# Design review: a nanobody against a bacterial cyclophilin-like domain-containing protein

Target sequence: MKDIILHIGDRKIPAVLNDTVAAKDFETRLPFHTAGYDSGIDYCCTAKEGKSDPNERQAGWKNGDINLAGGWFALLYAGEEGSKAYEDLMIIGRLEDVNDLKGLPKAIEITVTAAD

Starting nanobody (VHH): QWQLVESGGGLVQAGGSLRLSCTASGFTGTIALTGWYRQTAGNEREWVAFIASDGKIDYADSVKGRFTISRDNAKNTVYLQMNSLKPEDTAVYYCATIENDDNAKWSWGQGTPVTVSS

In silico complex, binder last:
């Protein structure tokens, strides 16, 4: 488990990476810079895939999960009740508080850093 | 670095149609997302529509059913078909993109003005 900070504008949003192969690979890419938009269920930001273990992929999410798959780095804040329709997720971590995303604009840029 | 060029703006009567184009030139990578924003004097840019490289499309509620976003990959061009135009659609329309790489940021065009007269 690795503590990280999402820097979006002035905000410093705490999150944690899990111990998946994909999360450990993602940790080696910090500081990570990306951009994306609010889809209505996530902030969907562009990201190249890294190393992953296919056995760690899952269907569905819990709100607050962070997904890195399919060319997207996604901050999933809503839609968990219907989420089983999404069958090929790679959850690499979680936001500490999903409400930290409230009030962000439609389009964002993110810098992800390790927390000290 | 690459450029985004919008075109197709102009003056149109209420109820009319316009087709905006956004052409990317000089770029060497893959575009992950293209969108349209609009701006009126004294206000912040308002999101209008997005199209993602995987084909996902989304619209602002104010334009659903009237505007259609589409892409022609052979021409590296994204279109915004604007039908049933209203005076409140009057704005400068901006194309914006993000490139599919690890250091992505939004890139913006210069804008194309659209005026809808009553």

The site on this cyclophilin-like protein spans strand residues Thr34 to Tyr37, Thr46, Trp72 and Ala107 to Glu109, with Lys48 and Lys106 in loops. The starting binder meets target Tyr37, Trp72 and Lys106 with CDR1, CDR2 and framework residues, while CDR3 reaches from target Arg29 to Thr46 and Glu109.

Numbering is sequential along each chain and follows no antibody scheme. Every structure and binding effect described here is computed rather than measured. Each variant is made from, and compared with, the best design so far, called the baseline.

## 1. p.Asp54Trp and p.Asp102Tyr

The variant carrying p.Asp54Trp and p.Asp102Tyr is predicted to associate with the target less readily than the baseline. In the baseline, CDR2 Asp54 hydrogen-bonds to target Trp72, while CDR3 Asp102 forms a salt bridge with target Arg29 and rests against Phe32. Both small acids become bulky aromatics, but the variant cannot be placed reliably on the target, so the cause is unresolved. Neither mutation is kept.

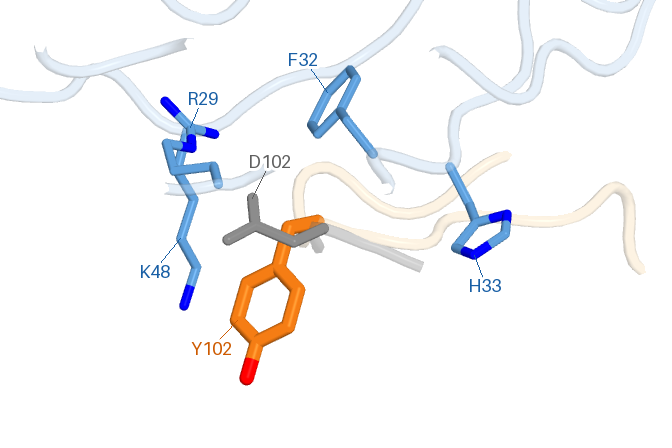
The p.Asp102Tyr mutation, with the old side chain in gray, the new in orange, and target Arg29, Phe32, His33 and Lys48 in blue. The close-ups each come from a single predicted structure, whose polar contacts are dashed; the description keeps to bonds found in a majority of the models.

## 2. p.Asp102Gln

With p.Asp102Gln, the nanobody is modelled to bind as tightly as the baseline. The neutral amide gives up the salt bridge to target Arg29, stays against Phe32 and hydrogen-bonds to the backbone of Arg29 and Pro31. Its own backbone bonds to that of target His33. These bonds may offset the lost charge pair. Asp102 stays.

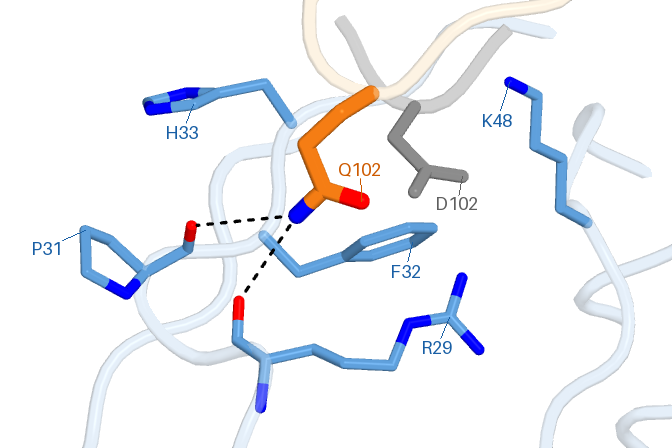
The p.Asp102Gln mutation beside target Arg29, Pro31, Phe32 and His33.

## 3. p.Phe50Tyr and p.Asp54Phe

The predicted effect of p.Phe50Tyr with p.Asp54Phe on binding is negative. In the baseline's CDR2, Phe50 lies against target Tyr37 and Lys106, and Asp54 bonds to target Trp72. The mutations add a hydroxyl to one residue and replace the other's carboxylate with a nonpolar ring. No dependable model of the complex emerges, and neither can be blamed alone. Both are dropped.

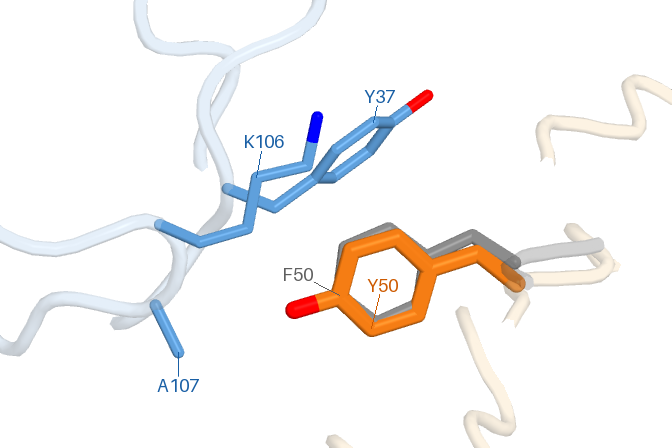
The p.Phe50Tyr mutation with target Tyr37, Lys106 and Ala107.

## 4. p.Phe50Leu

Applied to this binder, p.Phe50Leu is predicted to be neutral for binding. The smaller leucine still meets target Tyr37 but not Lys106, and binder Ala52 and Asp54 leave target Trp72. In possible compensation, binder Leu33 gains contact with target Gly36 and Trp72, and binder Trp106 with target Glu109. The baseline is unchanged.

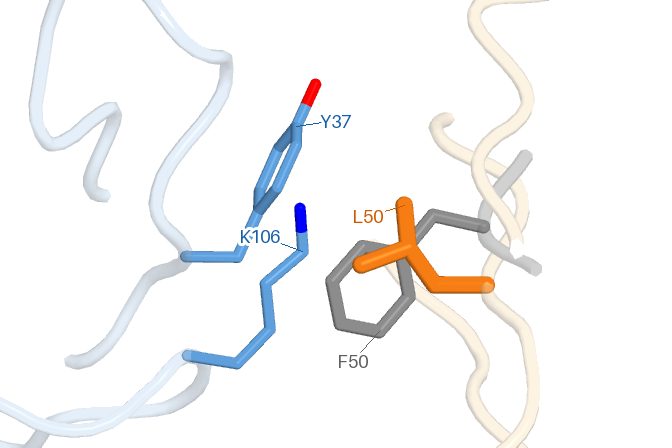
The p.Phe50Leu mutation beside target Tyr37 and Lys106.

## 5. p.Asp101Tyr

Between the baseline and the p.Asp101Tyr variant, neither is the better predicted binder. CDR3 Asp101 only grazes target Thr46 and Lys48, whereas tyrosine settles against Lys48. An aromatic ring can cover a lysine's hydrocarbon stem, but here that brings no evident advantage, and the mutation is set aside.

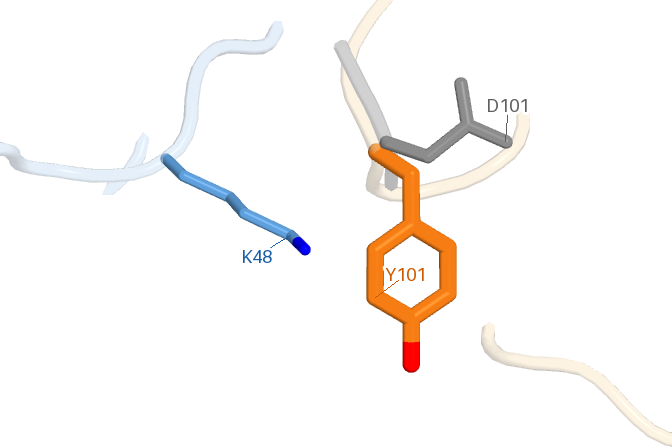
The p.Asp101Tyr mutation next to target Lys48.

## 6. p.Asp54Leu and p.Asn100Ser

The variant with p.Asp54Leu and p.Asn100Ser is expected to associate about as readily as the baseline. Leu54 cannot hydrogen-bond to target Trp72 and finds no lasting partner. In CDR3, the shorter Ser100 loses asparagine's bond to target Thr46 and merely brushes Lys48. Neither bond appears essential, perhaps because water can replace them. The baseline stands.

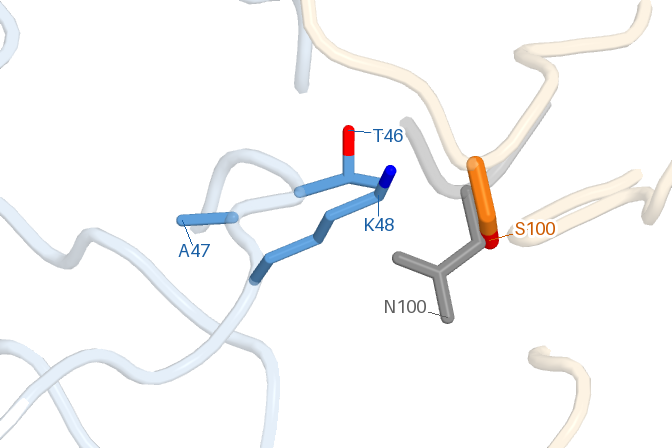
The p.Asn100Ser mutation with target Thr46, Ala47 and Lys48.

## 7. p.Phe50His

With p.Phe50His, the nanobody is a tighter predicted binder than the baseline. Like phenylalanine, histidine lies against target Tyr37 and Lys106, but its smaller, polar ring may better suit neighbors bearing a hydroxyl and an amine.

Contacts also shift elsewhere. The binder's own framework Tyr37 meets target Ala107, the backbone of binder Asp101 bonds to target Thr46, and binder Asp102 bonds to the backbone of target Lys48. Binder Ala52 and Asp54 release target Trp72, and binder Asp58 loses its salt bridge to target Lys106. His50 is carried forward.

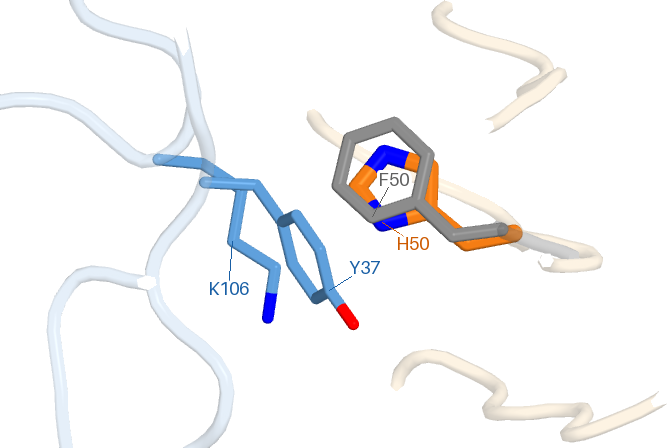
The p.Phe50His mutation beside target Tyr37 and Lys106.

## 8. p.Asp101Tyr

On the His50 baseline, the computed effect of p.Asp101Tyr on binding is neutral. Residue 101 bonds to target Thr46 through its backbone, which either amino acid can supply. Binder Tyr37 loses touch with target Ala107, at no apparent net cost. Asp101 stays.

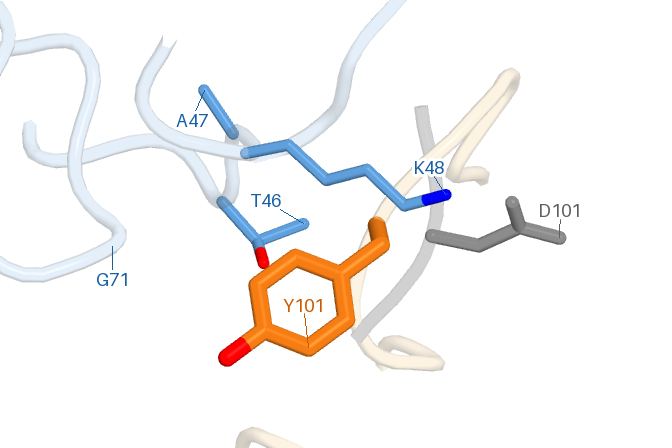
The p.Asp101Tyr mutation with target Thr46, Ala47, Lys48 and Gly71.

## 9. p.Ile98Leu

In CDR3, p.Ile98Leu is predicted to benefit binding. Isoleucine contacts target Ala35 and Gly36, and leucine keeps both while also reaching Thr46. Moving the branch one carbon away from the backbone may let the same hydrophobic volume fit better over these small residues. Meanwhile, binder Asp102 switches its salt bridge from target Arg29 to Lys48 and gives up its bond to the Lys48 backbone. Leu98 joins the baseline.

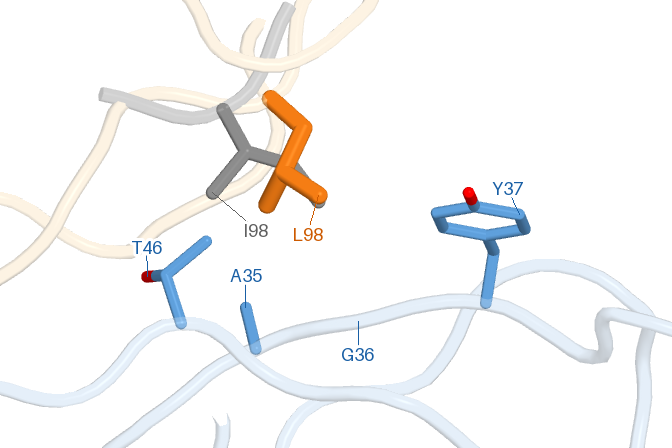
The p.Ile98Leu mutation with target Ala35, Gly36, Tyr37 and Thr46.

## 10. p.His50Phe

Of the baseline and the p.His50Phe variant, the baseline is by far the better predicted binder. Phenylalanine keeps histidine's contact with target Tyr37 but not with Lys106. Binder Tyr37 also leaves that lysine, and binder Leu98 leaves target Gly36. This reversal supports the inference that polarity helps at position 50, and His50 is retained.

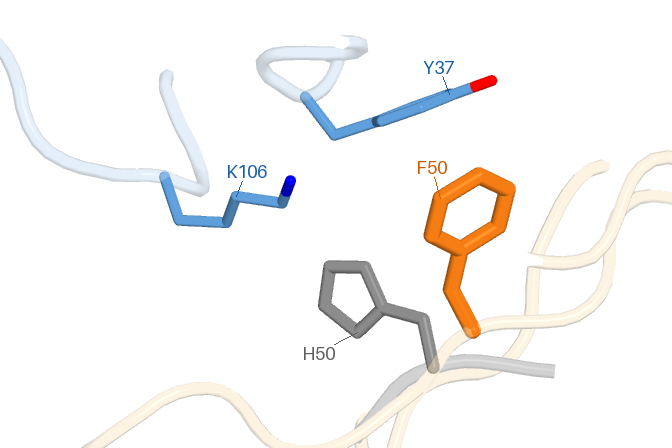
The p.His50Phe mutation beside target Tyr37 and Lys106.

## 11. p.Leu98Phe and p.Asp102Glu

The variant combining p.Leu98Phe and p.Asp102Glu is predicted to associate far less readily than the baseline. Where leucine covers target Ala35, Gly36 and Thr46, phenylalanine sits on Thr34 and Ala35, and binder Ala104 loses its place on Thr34. Glu102 keeps its charge but loses the packing and salt bridge with target Lys48, only skimming His33. The ring may be too bulky, though the mutations' effects are not separated here. Both are dropped.

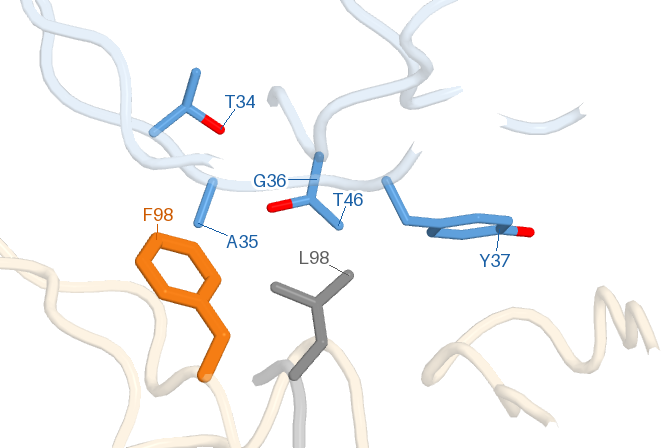
The p.Leu98Phe mutation with target Thr34, Ala35, Gly36, Tyr37 and Thr46.

## 12. p.Asp101Glu

With p.Asp101Glu, modelled binding is about as tight as the baseline's. Aspartate touches target Lys48 and bonds through its backbone to Thr46. The longer glutamate lies along target Thr46, Ala47 and Lys48 without that bond, and binder Asp102 stops packing against Lys48. Gains and losses seem to cancel, and the baseline stands.

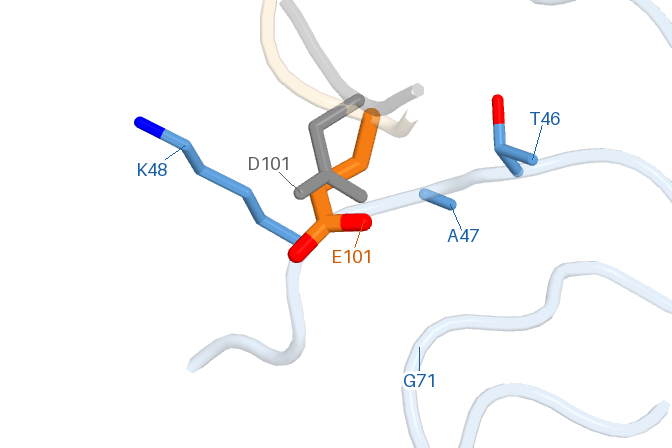
The p.Asp101Glu mutation with target Thr46, Ala47, Lys48 and Gly71.

## 13. p.Ala32Ile and p.Asp101Tyr

The predicted effect of p.Ala32Ile with p.Asp101Tyr on binding is positive. CDR1 Ala32 scarcely reaches target Thr46, whereas the larger isoleucine finds a hydrophobic partner in target Trp72. Tyr101 keeps the backbone bond to target Thr46 and extends its packing from Lys48 to Thr46 and Ala47. Framework Trp108 gains contact with target Ala107, while binder Leu98 leaves target Thr46 and binder Asp102 no longer packs against target Lys48.

Tyr101 alone is neutral on earlier baselines, which points to Ile32 or the combination, but no variant isolates Ile32. Both are carried forward.

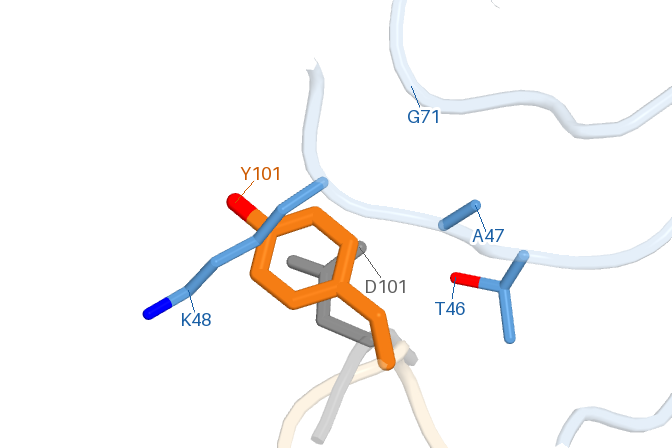
The p.Asp101Tyr mutation beside target Thr46, Ala47, Lys48 and Gly71.

## 14. p.Glu99Leu and p.Trp106His

Together, p.Glu99Leu and p.Trp106His are predicted to be highly detrimental to binding. In the baseline's CDR3, Glu99 has only glancing contact with target Thr46. Trp106 rests on target Gly36 and Ala107, hydrogen-bonds to the backbone of Gly36 and Ile108, and bonds through its own backbone to Glu109. Losing the large indole is a plausible cause, but the variant yields no trustworthy bound structure, and Leu99 may contribute. Neither mutation is kept.

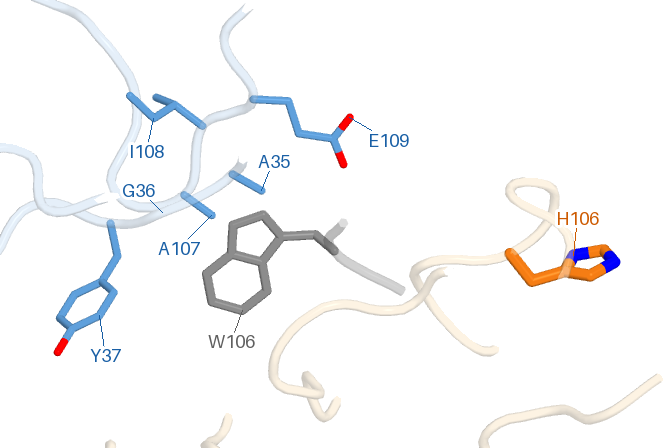
The p.Trp106His mutation, laid onto the earlier design's pose, with target Gly36, Ala107, Ile108 and Glu109.

## 15. p.Leu98Ile

Between the baseline and the p.Leu98Ile variant, the baseline is much the better predicted binder. Leucine now touches target Ala35 and Tyr37, while isoleucine reaches only Ala35. Binder Tyr37 and His50 both lose target Lys106, and binder Tyr101 loses its packing on target Thr46.

Binder Ile32 gains target Thr46, and binder Ala52 and Asp54 return to target Trp72, apparently without making up the loss. Branching next to the backbone may alter how the whole nanobody sits. Leu98 stays.

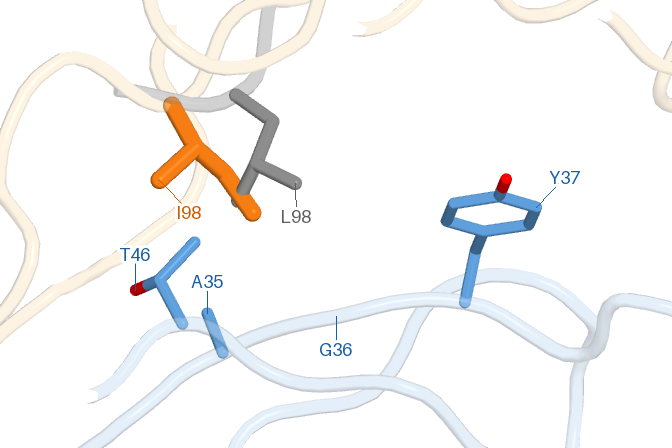
The p.Leu98Ile mutation with target Ala35, Gly36, Tyr37 and Thr46.

## 16. p.Leu98Val

The p.Leu98Val variant is expected to associate less readily than the baseline. Valine, also branched at the beta carbon, keeps target Ala35, loses target Tyr37 and produces the same wider shifts as isoleucine. This supports a preference for leucine's shape, although the contacts do not explain why valine costs less than isoleucine. Leu98 is retained.

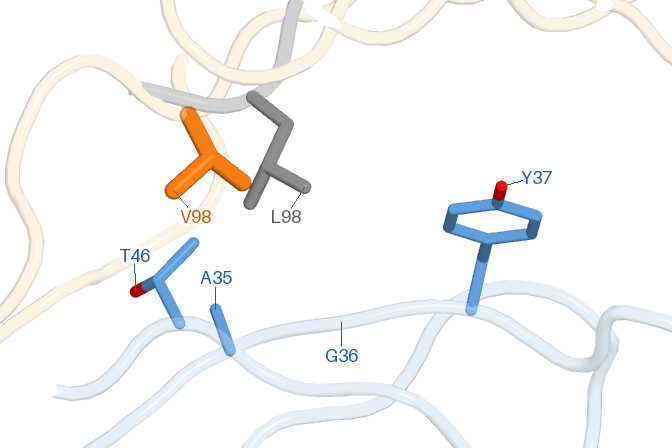
The p.Leu98Val mutation with target Ala35, Gly36, Tyr37 and Thr46.

## 17. p.His50Gln and p.Asp102Glu

With p.His50Gln and p.Asp102Glu, the nanobody is predicted to bind about as tightly as the baseline. Gln50 keeps target Tyr37 but not Lys106, Glu102 loses the salt bridge to target Lys48 without finding a stable alternative, and binder Trp108 leaves target Ala107. Glutamine's polar amide may stand in for histidine. The tolerance of Glu102 also suggests that Phe98 is the main liability in variant 11, though the backgrounds differ. Neither mutation is adopted.

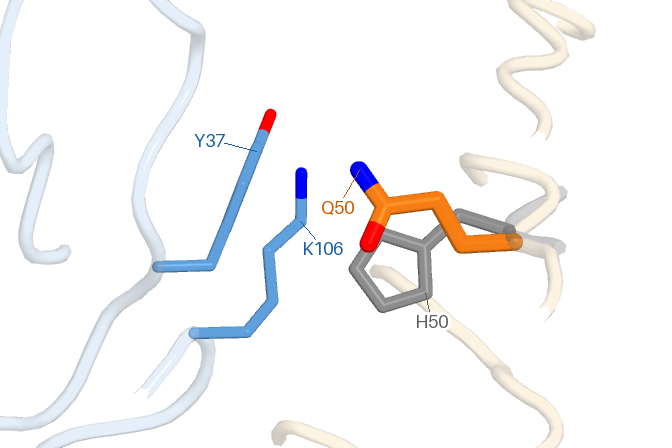
The p.His50Gln mutation beside target Tyr37 and Lys106.

## The best design and what the target favors

Variant 13 is the best design overall, carrying p.Ala32Ile, p.Phe50His, p.Ile98Leu and p.Asp101Tyr. It is predicted to bind far better than the starting nanobody, and its interface is modelled with confidence.

Final sequence: QWQLVESGGGLVQAGGSLRLSCTASGFTGTIILTGWYRQTAGNEREWVAHIASDGKIDYADSVKGRFTISRDNAKNTVYLQMNSLKPEDTAVYYCATLENYDNAKWSWGQGTPVTVSS

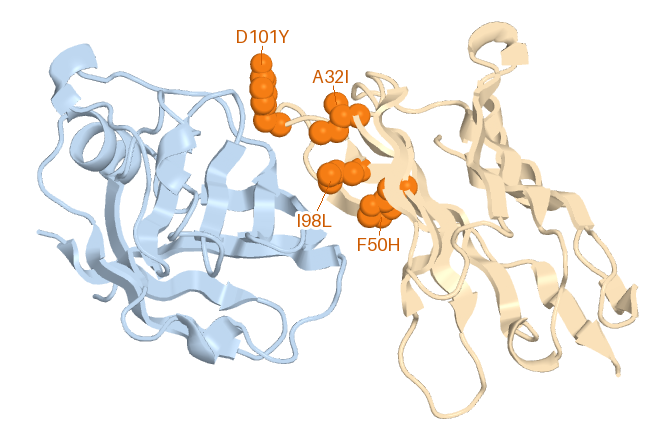
The whole final complex, with the target in pale blue, the binder in pale orange and the side chains that differ from the start as orange spheres.

The predictions favor a CDR3 fitted closely to the target's strands. Binder position 98 does best with leucine over target Ala35 and Tyr37. Binder Trp106 combines packing with hydrogen bonds at target Gly36 and Ala107 to Glu109, and looks worth preserving, though it is never mutated alone.

At binder position 50, they favor a compact polar side chain, histidine or possibly glutamine, against target Tyr37. Binder Leu33 shares that tyrosine, while framework Tyr37, Trp47 and Trp108 cover target Lys106 and Ala107 between them. Binder Ile32 on target Trp72 and binder Tyr101 along target Thr46 to Lys48 are favored as a pair.

The side-chain hydrogen bonds and salt bridges of binder positions 54, 100 and 102 appear replaceable, and extra contact at 101 alone brings no predicted gain. The predictions argue against beta-branched residues at 98 and phenylalanine at 50. On the weaker evidence of paired mutations, they also discourage aromatic bulk at 54 or 98 and a smaller ring at 106.